# Tuning an antibody against a Sphingomonas ATP-binding protein

An arginine on a loop of the target, an ATP-binding protein from Sphingomonas, meets a cluster of aspartates on the starting antibody Fv. Every structure and every effect on binding described here comes from calculation rather than laboratory measurement.

Target sequence: MNKRESNSGPVNCRLKGRNAVLQAVGAARAFGEAQSLTHDNCARLCIVIEELVANLYEHGGLTDEDRVELSMARAPEGTRVTIVDPGHPFDPRSAIPRGERPEGGGGAGLDIVRSWARICDYSATPEGNRLELLLPDRCP

Starting antibody: VH: QVQLQQSGADLVRPGASVKLSCTASGFNFNLFSMHWVKQRPEQGLEWIGRIYPDDGDTKYAPKFQDKATLTADTSSNTAYLQLSSLTSEDTAVYYCGRGNGLDSWGQGTTLTVSS VL: DIVMTQSQKLMSTSVGDRVSITCKASQIVGKHLAWYQQKPGQSPKPLIYLASNRHTGVPDRFTGSGSGTDFTLTINNVQSDDLADYFCLQFLSSILTFGAGTKLELK

Folding the sequences together gives this model.
């Protein structure tokens, strides 16, 4: 077998301003459509991206002035997501225990991310905080 | 490691202009805002403005809107502060800082405007 | 502009004491508040980010607290090396503003 899904490659985008979460979800949806993801897998990607980017504002201290880099690429088992942010470190694997969630479902969102995806790496480096995860495709 | 290396001290005459530099290393220069801060002993720290090097977007404190011009050169990872129409009020130490929380600072550049 | 007020300009202390330096914002800034230490002839050194988190290498005797408009930097067991100026900064607004600073000196 030669290449699968060769008609579009990795997507990199820079999210900024008040609408960064909406931009991220839009990029995730466009990626899912371009990669012919099933409706369910595209929806799961959008939800994971939404929660991860919103978390940067809640725990990373980002404001409307900050910029975030989002990358998505297909992998054999699903979609690889990389997020680089200039905020303060917060490893999503160490998320807040239940019962301390602010209104809006932030804590429940990270539980969903950890349930649906594998967090492959998190590092706070001089170049920013980098998160890499794999969201496996779900079979119907 | 994040490093912000500023240009050396400068002595200038009133009415002139000066361009101070801040060269960054150890991080993605295009991801972070670069800030400038003025310090005079009696006034403490004053934020001048910030620039995003990737698209040149600037914001200035109102006090510095007509005094300061921020630029950046992504090929050399250098941010610049230009001060115009210098007066003795511009005598100060000028710092550059990285990120909207100013989590790294340069060593400072002393500017003296002699009358 | 958001005005940051450090009501104590000068605080005298002794080694071993506990001191608290306050900072009050004229508007809600949430947790977008940082603290800096500055010694003569040096650039400001980041101490606390997001109101309560210590930067790498900052001793645990430095504690930041507060949210919204009222913030405190507490130094437990003051050491002679802690004698410096301390500044708060709000960075919620697109226009950043500093407090005027609090100088900590020996009695």
């Amino acid at each position: 077998m030669n290449k699968r899904e060769s008609n579009s490659g990795p997507v990199n985008c820079r999210l900024k301003g008040r609408n960064a979460v909406l931009q991220a979800v839009g990029a995730a949806r466009a990626f899912g459509e371009a990669q012919s993801l099933t409706h369910d897998n595209c929806a799961r990607l959008c939800i994971v991206i939404e929660e991860l980017v919103a978390n940067l504002y809640e725990h990373g201290g980002l404001t409307d002035e900050d910029r975030v880099e989002l990358s998505m690429a297909r992998a054999p088992e699903g979609t690889r997501v990389t997020i680089v942010d200039p905020g303060h470190p917060f490893d999503p694997r160490s998320a807040i225990p239940r019962g301390e969630r602010p209104e809006g479902g932030g804590g429940a969102g990270l539980d969903i991310v950890r349930s649906w995806a594998r967090i492959c790496d998190y590092s706070a480096t001089p170049e920013g905080n980098r998160l890499e995860l794999l969201l496996p495709d779900r079979c119907p | 490691q994040v490093q912000l290396q500023q240009s050396g001290a400068d002595l200038v005459r009133p009415g002139a202009s000066v361009k101070l530099s801040c060269t960054a290393s150890g991080f993605n220069f295009n991801l972070f805002s670069m800030h400038w801060v003025k310090q005079r002993p009696e006034q403490g720290l004053e934020w001048i403005g910030r620039i995003y090097p990737d698209d040149g977007d600037t914001k200035y404190a109102p006090k510095f809107q007509d005094k300061a011009t921020l630029t950046a050169d992504t090929s050399s990872n250098t941010a610049y502060l230009q001060l115009s129409s210098l007066t003795s009020e511009d005598t100060a130490v000028y710092y550059c800082g990285r990120g909207n929380g100013l989590d790294s600072w340069g060593q400072g550049t002393t500017l003296t405007v002699s009358s | 502009d958001i005005v940051m007020t450090q009501s104590q300009k000068l605080m005298s202390t002794s080694v071993g004491d506990r001191v608290s330096i306050t900072c009050k914002a004229s508007q809600i800034v949430g947790k977008h508040l940082a603290w800096y230490q500055q010694k003569p002839g040096q650039s400001p050194k980041p101490l606390i980010y997001l109101a309560s988190n210590r930067h790498t290498g900052v001793p645990d005797r430095f504690t930041g607290s507060g949210s919204g408009t009222d913030f405190t930097l507490t130094i437990n067991n003051v050491q002679s090396d802690d004698l410096a100026d301390y500044f708060c900064l709000q960075f919620l607004s697109s226009i950043l503003t500093f407090g005027a600073g609090t100088k900590l000196e020996l009695k």

Numbering runs sequentially along each chain and follows no antibody scheme. The arginine is target R67, and its partners are heavy-chain D54, D55 and D57 in CDR-H2. Each trial is compared with the template, meaning the best design so far.

## Trial 1: heavy-chain L31Q

Heavy-chain L31, in CDR-H1, rests against target E69, D85 and P86. With glutamine here, predicted binding is weaker, and the template stays. Q31 only grazes target R67, E69 and V84, suggesting that a polar amide fits this surface less snugly than leucine.

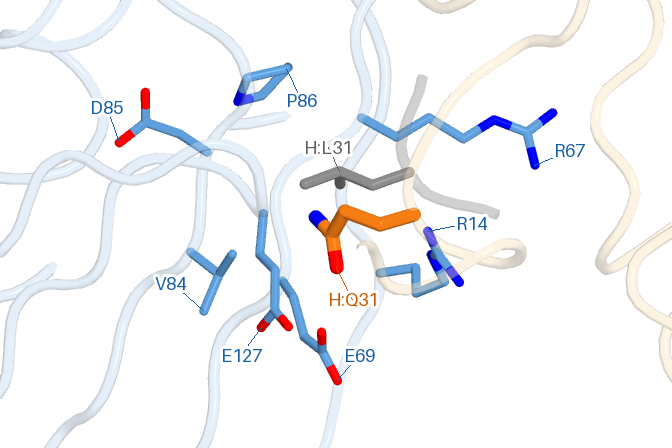
Heavy-chain L31Q near target E69, V84, D85 and P86, with the old side chain gray, the new one orange and target residues blue. Only one of the repeated predictions is pictured each time, with dashes for its possible hydrogen bonds; the text goes by what most predictions agree on, which may be fewer bonds.

## Trial 2: heavy-chain D54E

Heavy-chain D54 forms salt bridges with target R14 and R67. Lengthening it to glutamate is predicted to stabilize the complex, and this becomes the template. E54 pairs with R14 alone in this model, while heavy-chain N100 gains a hydrogen bond to the target E65 backbone and heavy-chain N30 loses one to R14. These contacts do not clearly explain the gain.

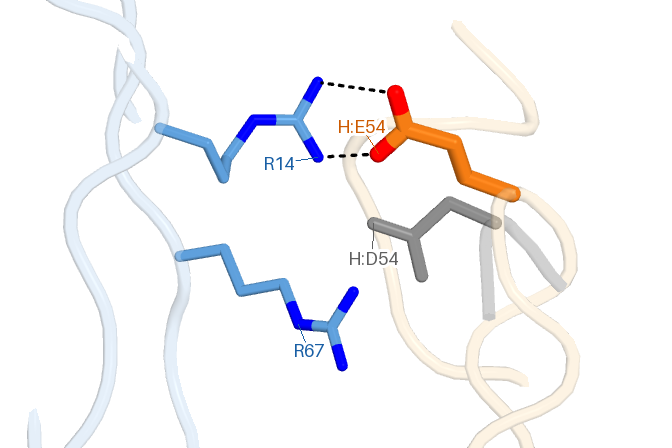
Heavy-chain D54E beside target R14 and R67.

## Trial 3: light-chain H55Y

Light-chain H55, in CDR-L2, has no consistent contact with the target. Tyrosine leaves predicted binding about the same and is not kept. Its ring reaches target H88, but that added contact apparently contributes little.

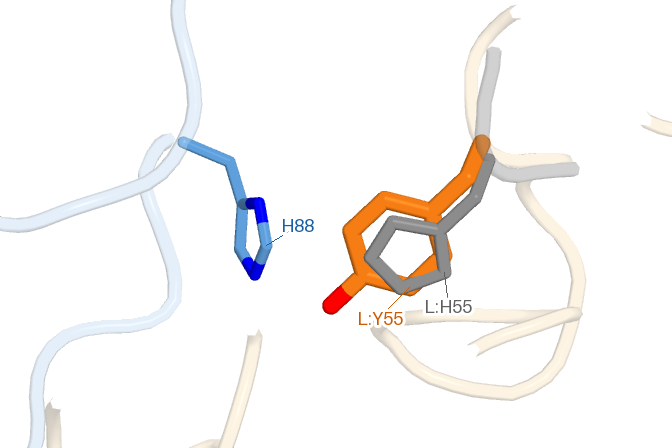
Light-chain H55Y beside target H88.

## Trial 4: heavy-chain D55Q + light-chain Y49H + light-chain F91T

Heavy-chain D55 pairs with target K16 and R67. Light-chain Y49, a framework residue, lies against target H88, and light-chain F91 in CDR-L3 brushes target G61 and T63. Together the replacements are predicted to destabilize the complex greatly, so the template stands. No reliable binding arrangement emerges. Lost charge and smaller side chains are both plausible causes.

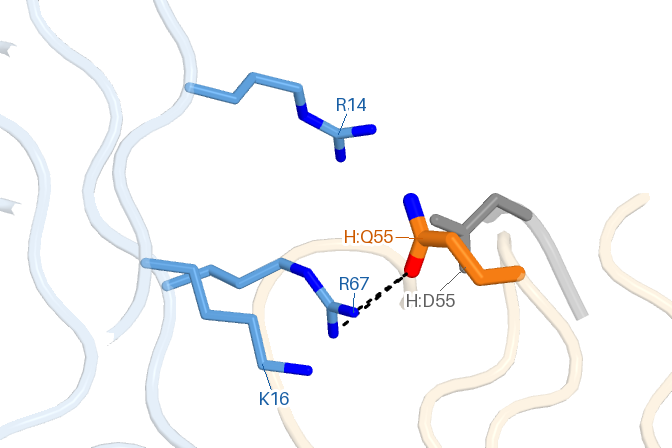
Heavy-chain D55Q with target R14, K16 and R67.

## Trial 5: heavy-chain G99Q

Heavy-chain G99, in CDR-H3, makes no lasting target contact. Glutamine is computed to be roughly neutral and is set aside. Q99 hydrogen-bonds to target D66 and leans on target P86, but neighboring heavy-chain N100 loses its bond to the target E65 backbone, perhaps offsetting the benefit.

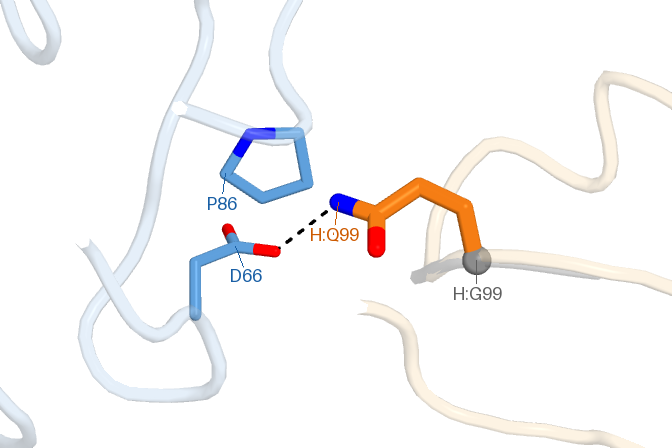
Heavy-chain G99Q with target D66 and P86.

## Trial 6: heavy-chain L31V + Y52F + N100G

In the template, heavy-chain L31 touches target D85 and P86. Heavy-chain Y52 lies against target R67, heavy-chain N100 hydrogen-bonds to target D66, and both bond to the target E65 backbone. The variant is expected to be a much weaker binder and is dropped. Its position on the target is uncertain. Removing the hydroxyl and amide that hold this target loop may be responsible, though valine could contribute.

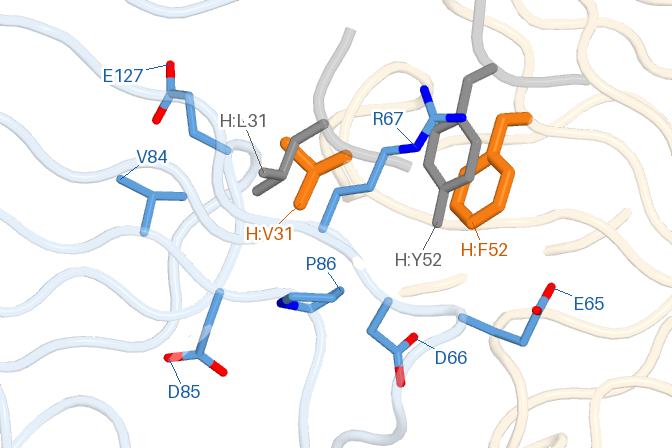
Heavy-chain L31V and Y52F near target E65, D66, R67, D85 and P86.

## Trial 7: heavy-chain D55E

Heavy-chain D55 bridges to target K16 and R67. Predicted binding is essentially unchanged with glutamate, so aspartate remains. E55 keeps R67 and trades K16 for target R14, suggesting that this basic patch accommodates either length of acid.

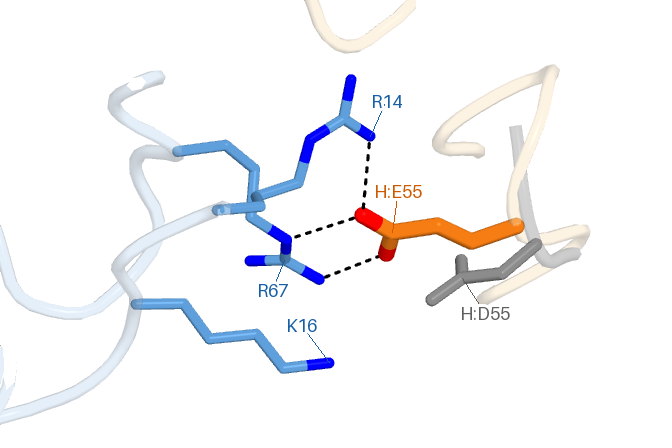
Heavy-chain D55E among target R14, K16 and R67.

## Trial 8: heavy-chain N100R + light-chain F91R + light-chain S94A

Heavy-chain N100 hydrogen-bonds to target D66 and the E65 backbone. Light-chain F91 skims target G61 and T63, while light-chain S94 sits against E65. The combination is predicted to boost binding and becomes the template.

Heavy-chain R100 forms a salt bridge with D66, hydrogen-bonds to T63 and lies along E65. Light-chain R91 hydrogen-bonds to target H88, and light-chain A94 retains the E65 contact. Positive charge plausibly suits this acidic loop, but no single replacement can be credited.

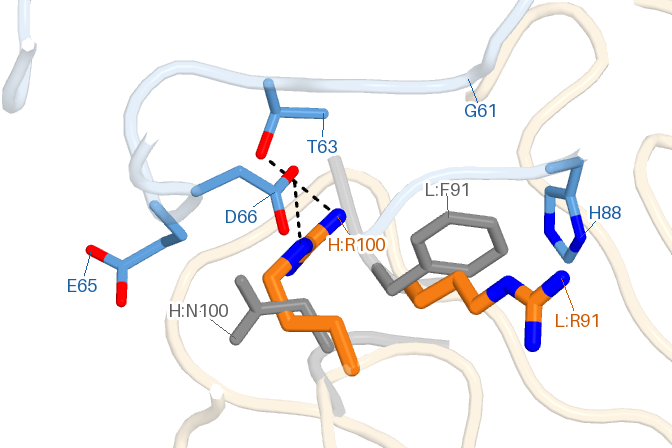
Heavy-chain N100R and light-chain F91R with target T63, E65, D66 and H88.

## Trial 9: heavy-chain L31V + heavy-chain D55N + light-chain R91G

Heavy-chain L31 now contacts target R14, R67, V84 and P86. Heavy-chain D55 pairs with target K16 and R67, and light-chain R91 bonds to target H88. Predicted binding is far weaker with these replacements, and the template holds. V31 still makes broad contact, whereas N55 forms no salt bridge and G91 cannot reach H88. Those polar losses are the likelier cause, though neither is tested alone.

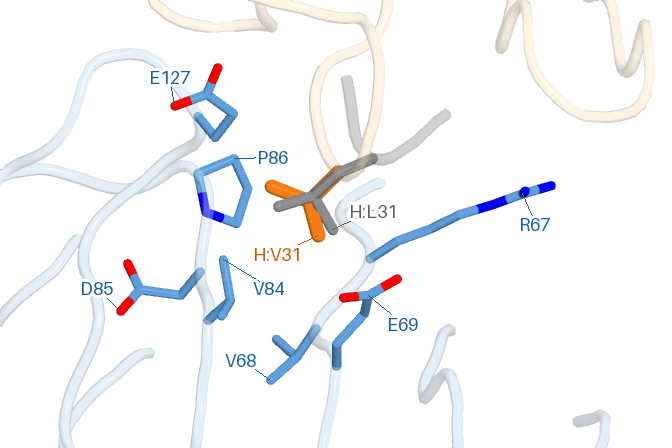
Heavy-chain L31V with target R67, E69, V84, D85 and P86.

## Trial 10: heavy-chain L31Y

Heavy-chain L31 nestles among target R14, R67, V84 and P86. Tyrosine is computed to be unfavorable, so leucine stays. Y31 touches only R14. Taken with the glutamine result, this suggests that the spot prefers leucine's branched, nonpolar shape to a longer side chain with a polar tip.

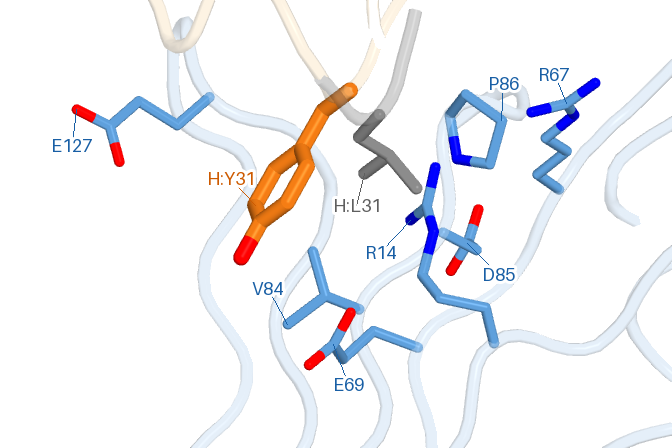
Heavy-chain L31Y near target R14, R67, V84 and P86.

## Trial 11: heavy-chain R50K + heavy-chain Y52G + light-chain A94L

All these positions meet target E65: heavy-chain R50 through a salt bridge, heavy-chain Y52 through a hydrogen bond to its backbone, and light-chain A94 by packing. The set is predicted to diminish binding sharply and is discarded. The model finds no dependable placement for the antibody. As in trial 6, Y52 is lost, which hints at its importance without isolating it.

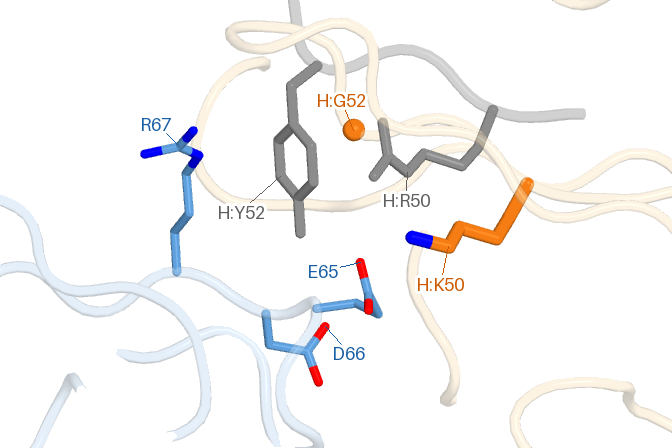
Heavy-chain R50K and Y52G with target E65, D66 and R67.

## Trial 12: heavy-chain D57E

Heavy-chain D57 forms a salt bridge with target R67. Glutamate makes little difference to predicted binding and is not adopted. The bridge persists, so the extra length seems to be tolerated when the charge is preserved.

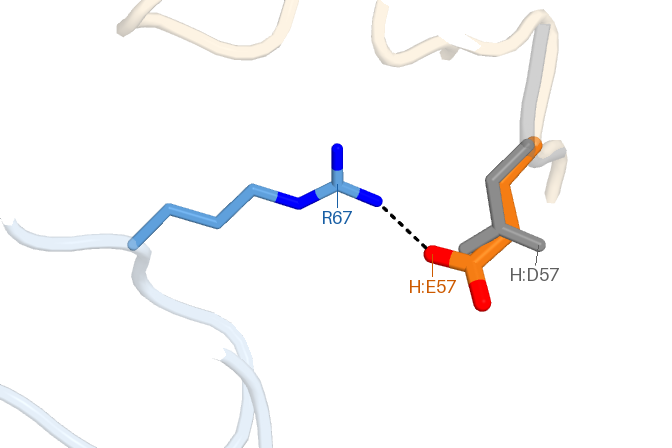
Heavy-chain D57E beside target R67.

## Trial 13: heavy-chain G99Q

Heavy-chain G99 still has no regular target partner, but its neighbor is now R100. Here glutamine is predicted to stabilize the complex, and it joins the template.

Q99 again bonds to target D66 and touches target P86. Elsewhere, heavy-chain F27 meets target P126, the heavy-chain N28 backbone bonds to target E127, and heavy-chain L31 reaches target V68. Since this replacement is neutral in trial 5, its value appears to depend on the replacements from trial 8.

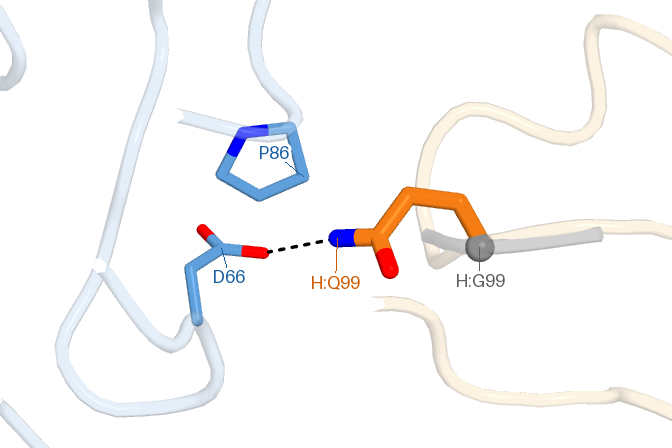
Heavy-chain G99Q next to target D66 and P86.

## Trial 14: heavy-chain F27L + L31V + D55A

Heavy-chain F27 rests on target P126, heavy-chain L31 spans target R14, R67 to E69, V84 and D85, and heavy-chain D55 pairs with target K16 and R67. This design is expected to be a far weaker binder and is not retained. L27 only brushes target E127, V31 keeps just E69, and A55 loses contact. Reduced packing and lost charge probably both contribute.

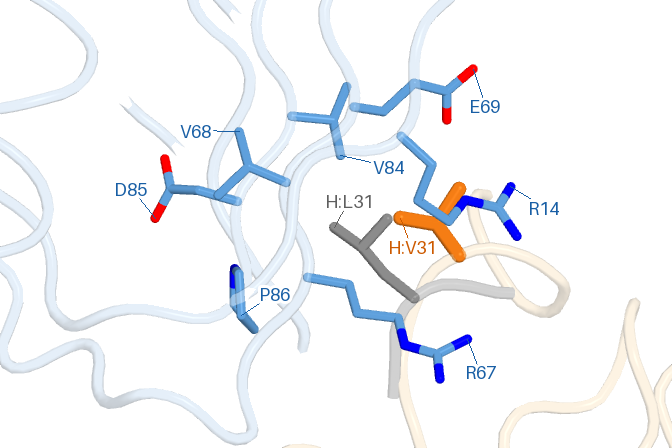
Heavy-chain L31V near target R14, R67, E69, V84 and D85.

## Trial 15: heavy-chain F27Y + heavy-chain D57G + light-chain R91T

Heavy-chain F27 contacts target P126, heavy-chain D57 pairs with target R67, and light-chain R91 bonds to and lies against target H88. The combination is computed to be strongly unfavorable, leaving the template in place. Y27 makes only glancing contact with P126 and E127, while G57 and T91 have no steady partners. Any of these separate losses could matter.

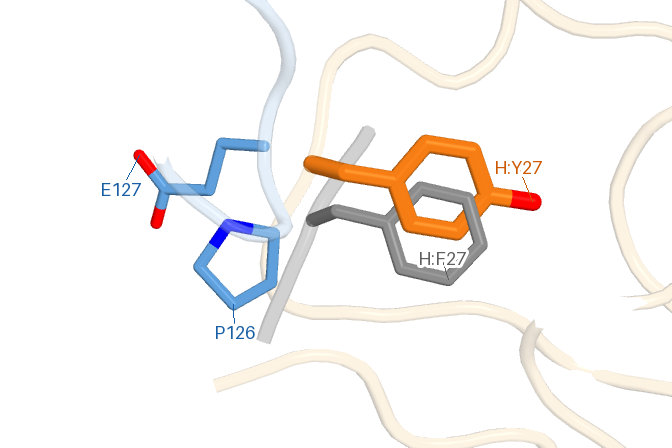
Heavy-chain F27Y beside target P126 and E127.

## Trial 16: heavy-chain Q99Y

Heavy-chain Q99 hydrogen-bonds to target D66 and touches target P86. With tyrosine, predicted binding is about level, so glutamine stays. Y99 preserves both interactions, suggesting that either hydrogen-bond donor can serve here.

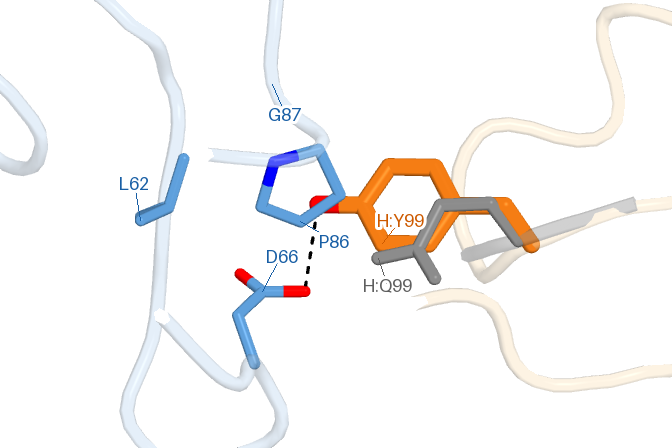
Heavy-chain Q99Y with target D66 and P86.

## The final design

The best design is the template from trial 13, carrying heavy-chain D54E + G99Q + N100R and light-chain F91R + S94A. Its predicted binding is far stronger than that of the starting antibody, and its interface is modelled with confidence.

Final sequence: VH: QVQLQQSGADLVRPGASVKLSCTASGFNFNLFSMHWVKQRPEQGLEWIGRIYPEDGDTKYAPKFQDKATLTADTSSNTAYLQLSSLTSEDTAVYYCGRQRGLDSWGQGTTLTVSS VL: DIVMTQSQKLMSTSVGDRVSITCKASQIVGKHLAWYQQKPGQSPKPLIYLASNRHTGVPDRFTGSGSGTDFTLTINNVQSDDLADYFCLQRLSAILTFGAGTKLELK

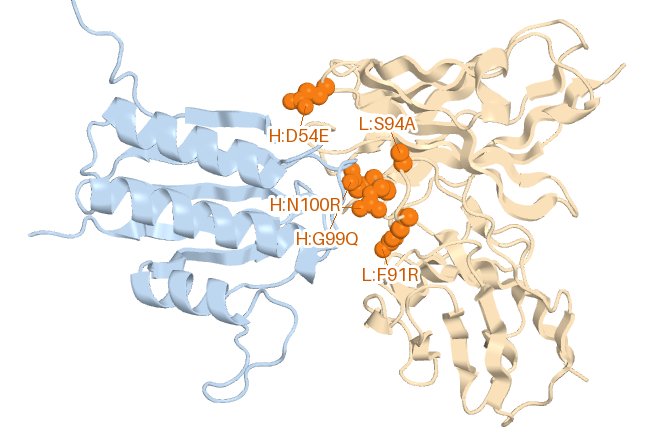
The final complex, with the target pale blue, the antibody pale orange and side chains that differ from the start as orange spheres.

## What this target wants from a binder

The predictions favor matching charges on both sides of the site. Target R14, K16 and R67 suit acids at heavy-chain 54, 55 and 57, with glutamate preferred at 54 and either acid accepted at the others. Target E65 and D66 suit basic and hydrogen-bonding partners: heavy-chain R50, Y52, K59 and R100, with glutamine or tyrosine at 99 alongside R100.

Around these, the favored design places heavy-chain L31 against the target strands near V84, heavy-chain F27 on target P126, and light-chain Y49 and R91 at target H88.

The predictions argue against glutamine or tyrosine at heavy-chain 31. They also discourage neutralizing heavy-chain 55 or 57, or giving up heavy-chain Y52 or light-chain R91, although those warnings rest only on combined replacements.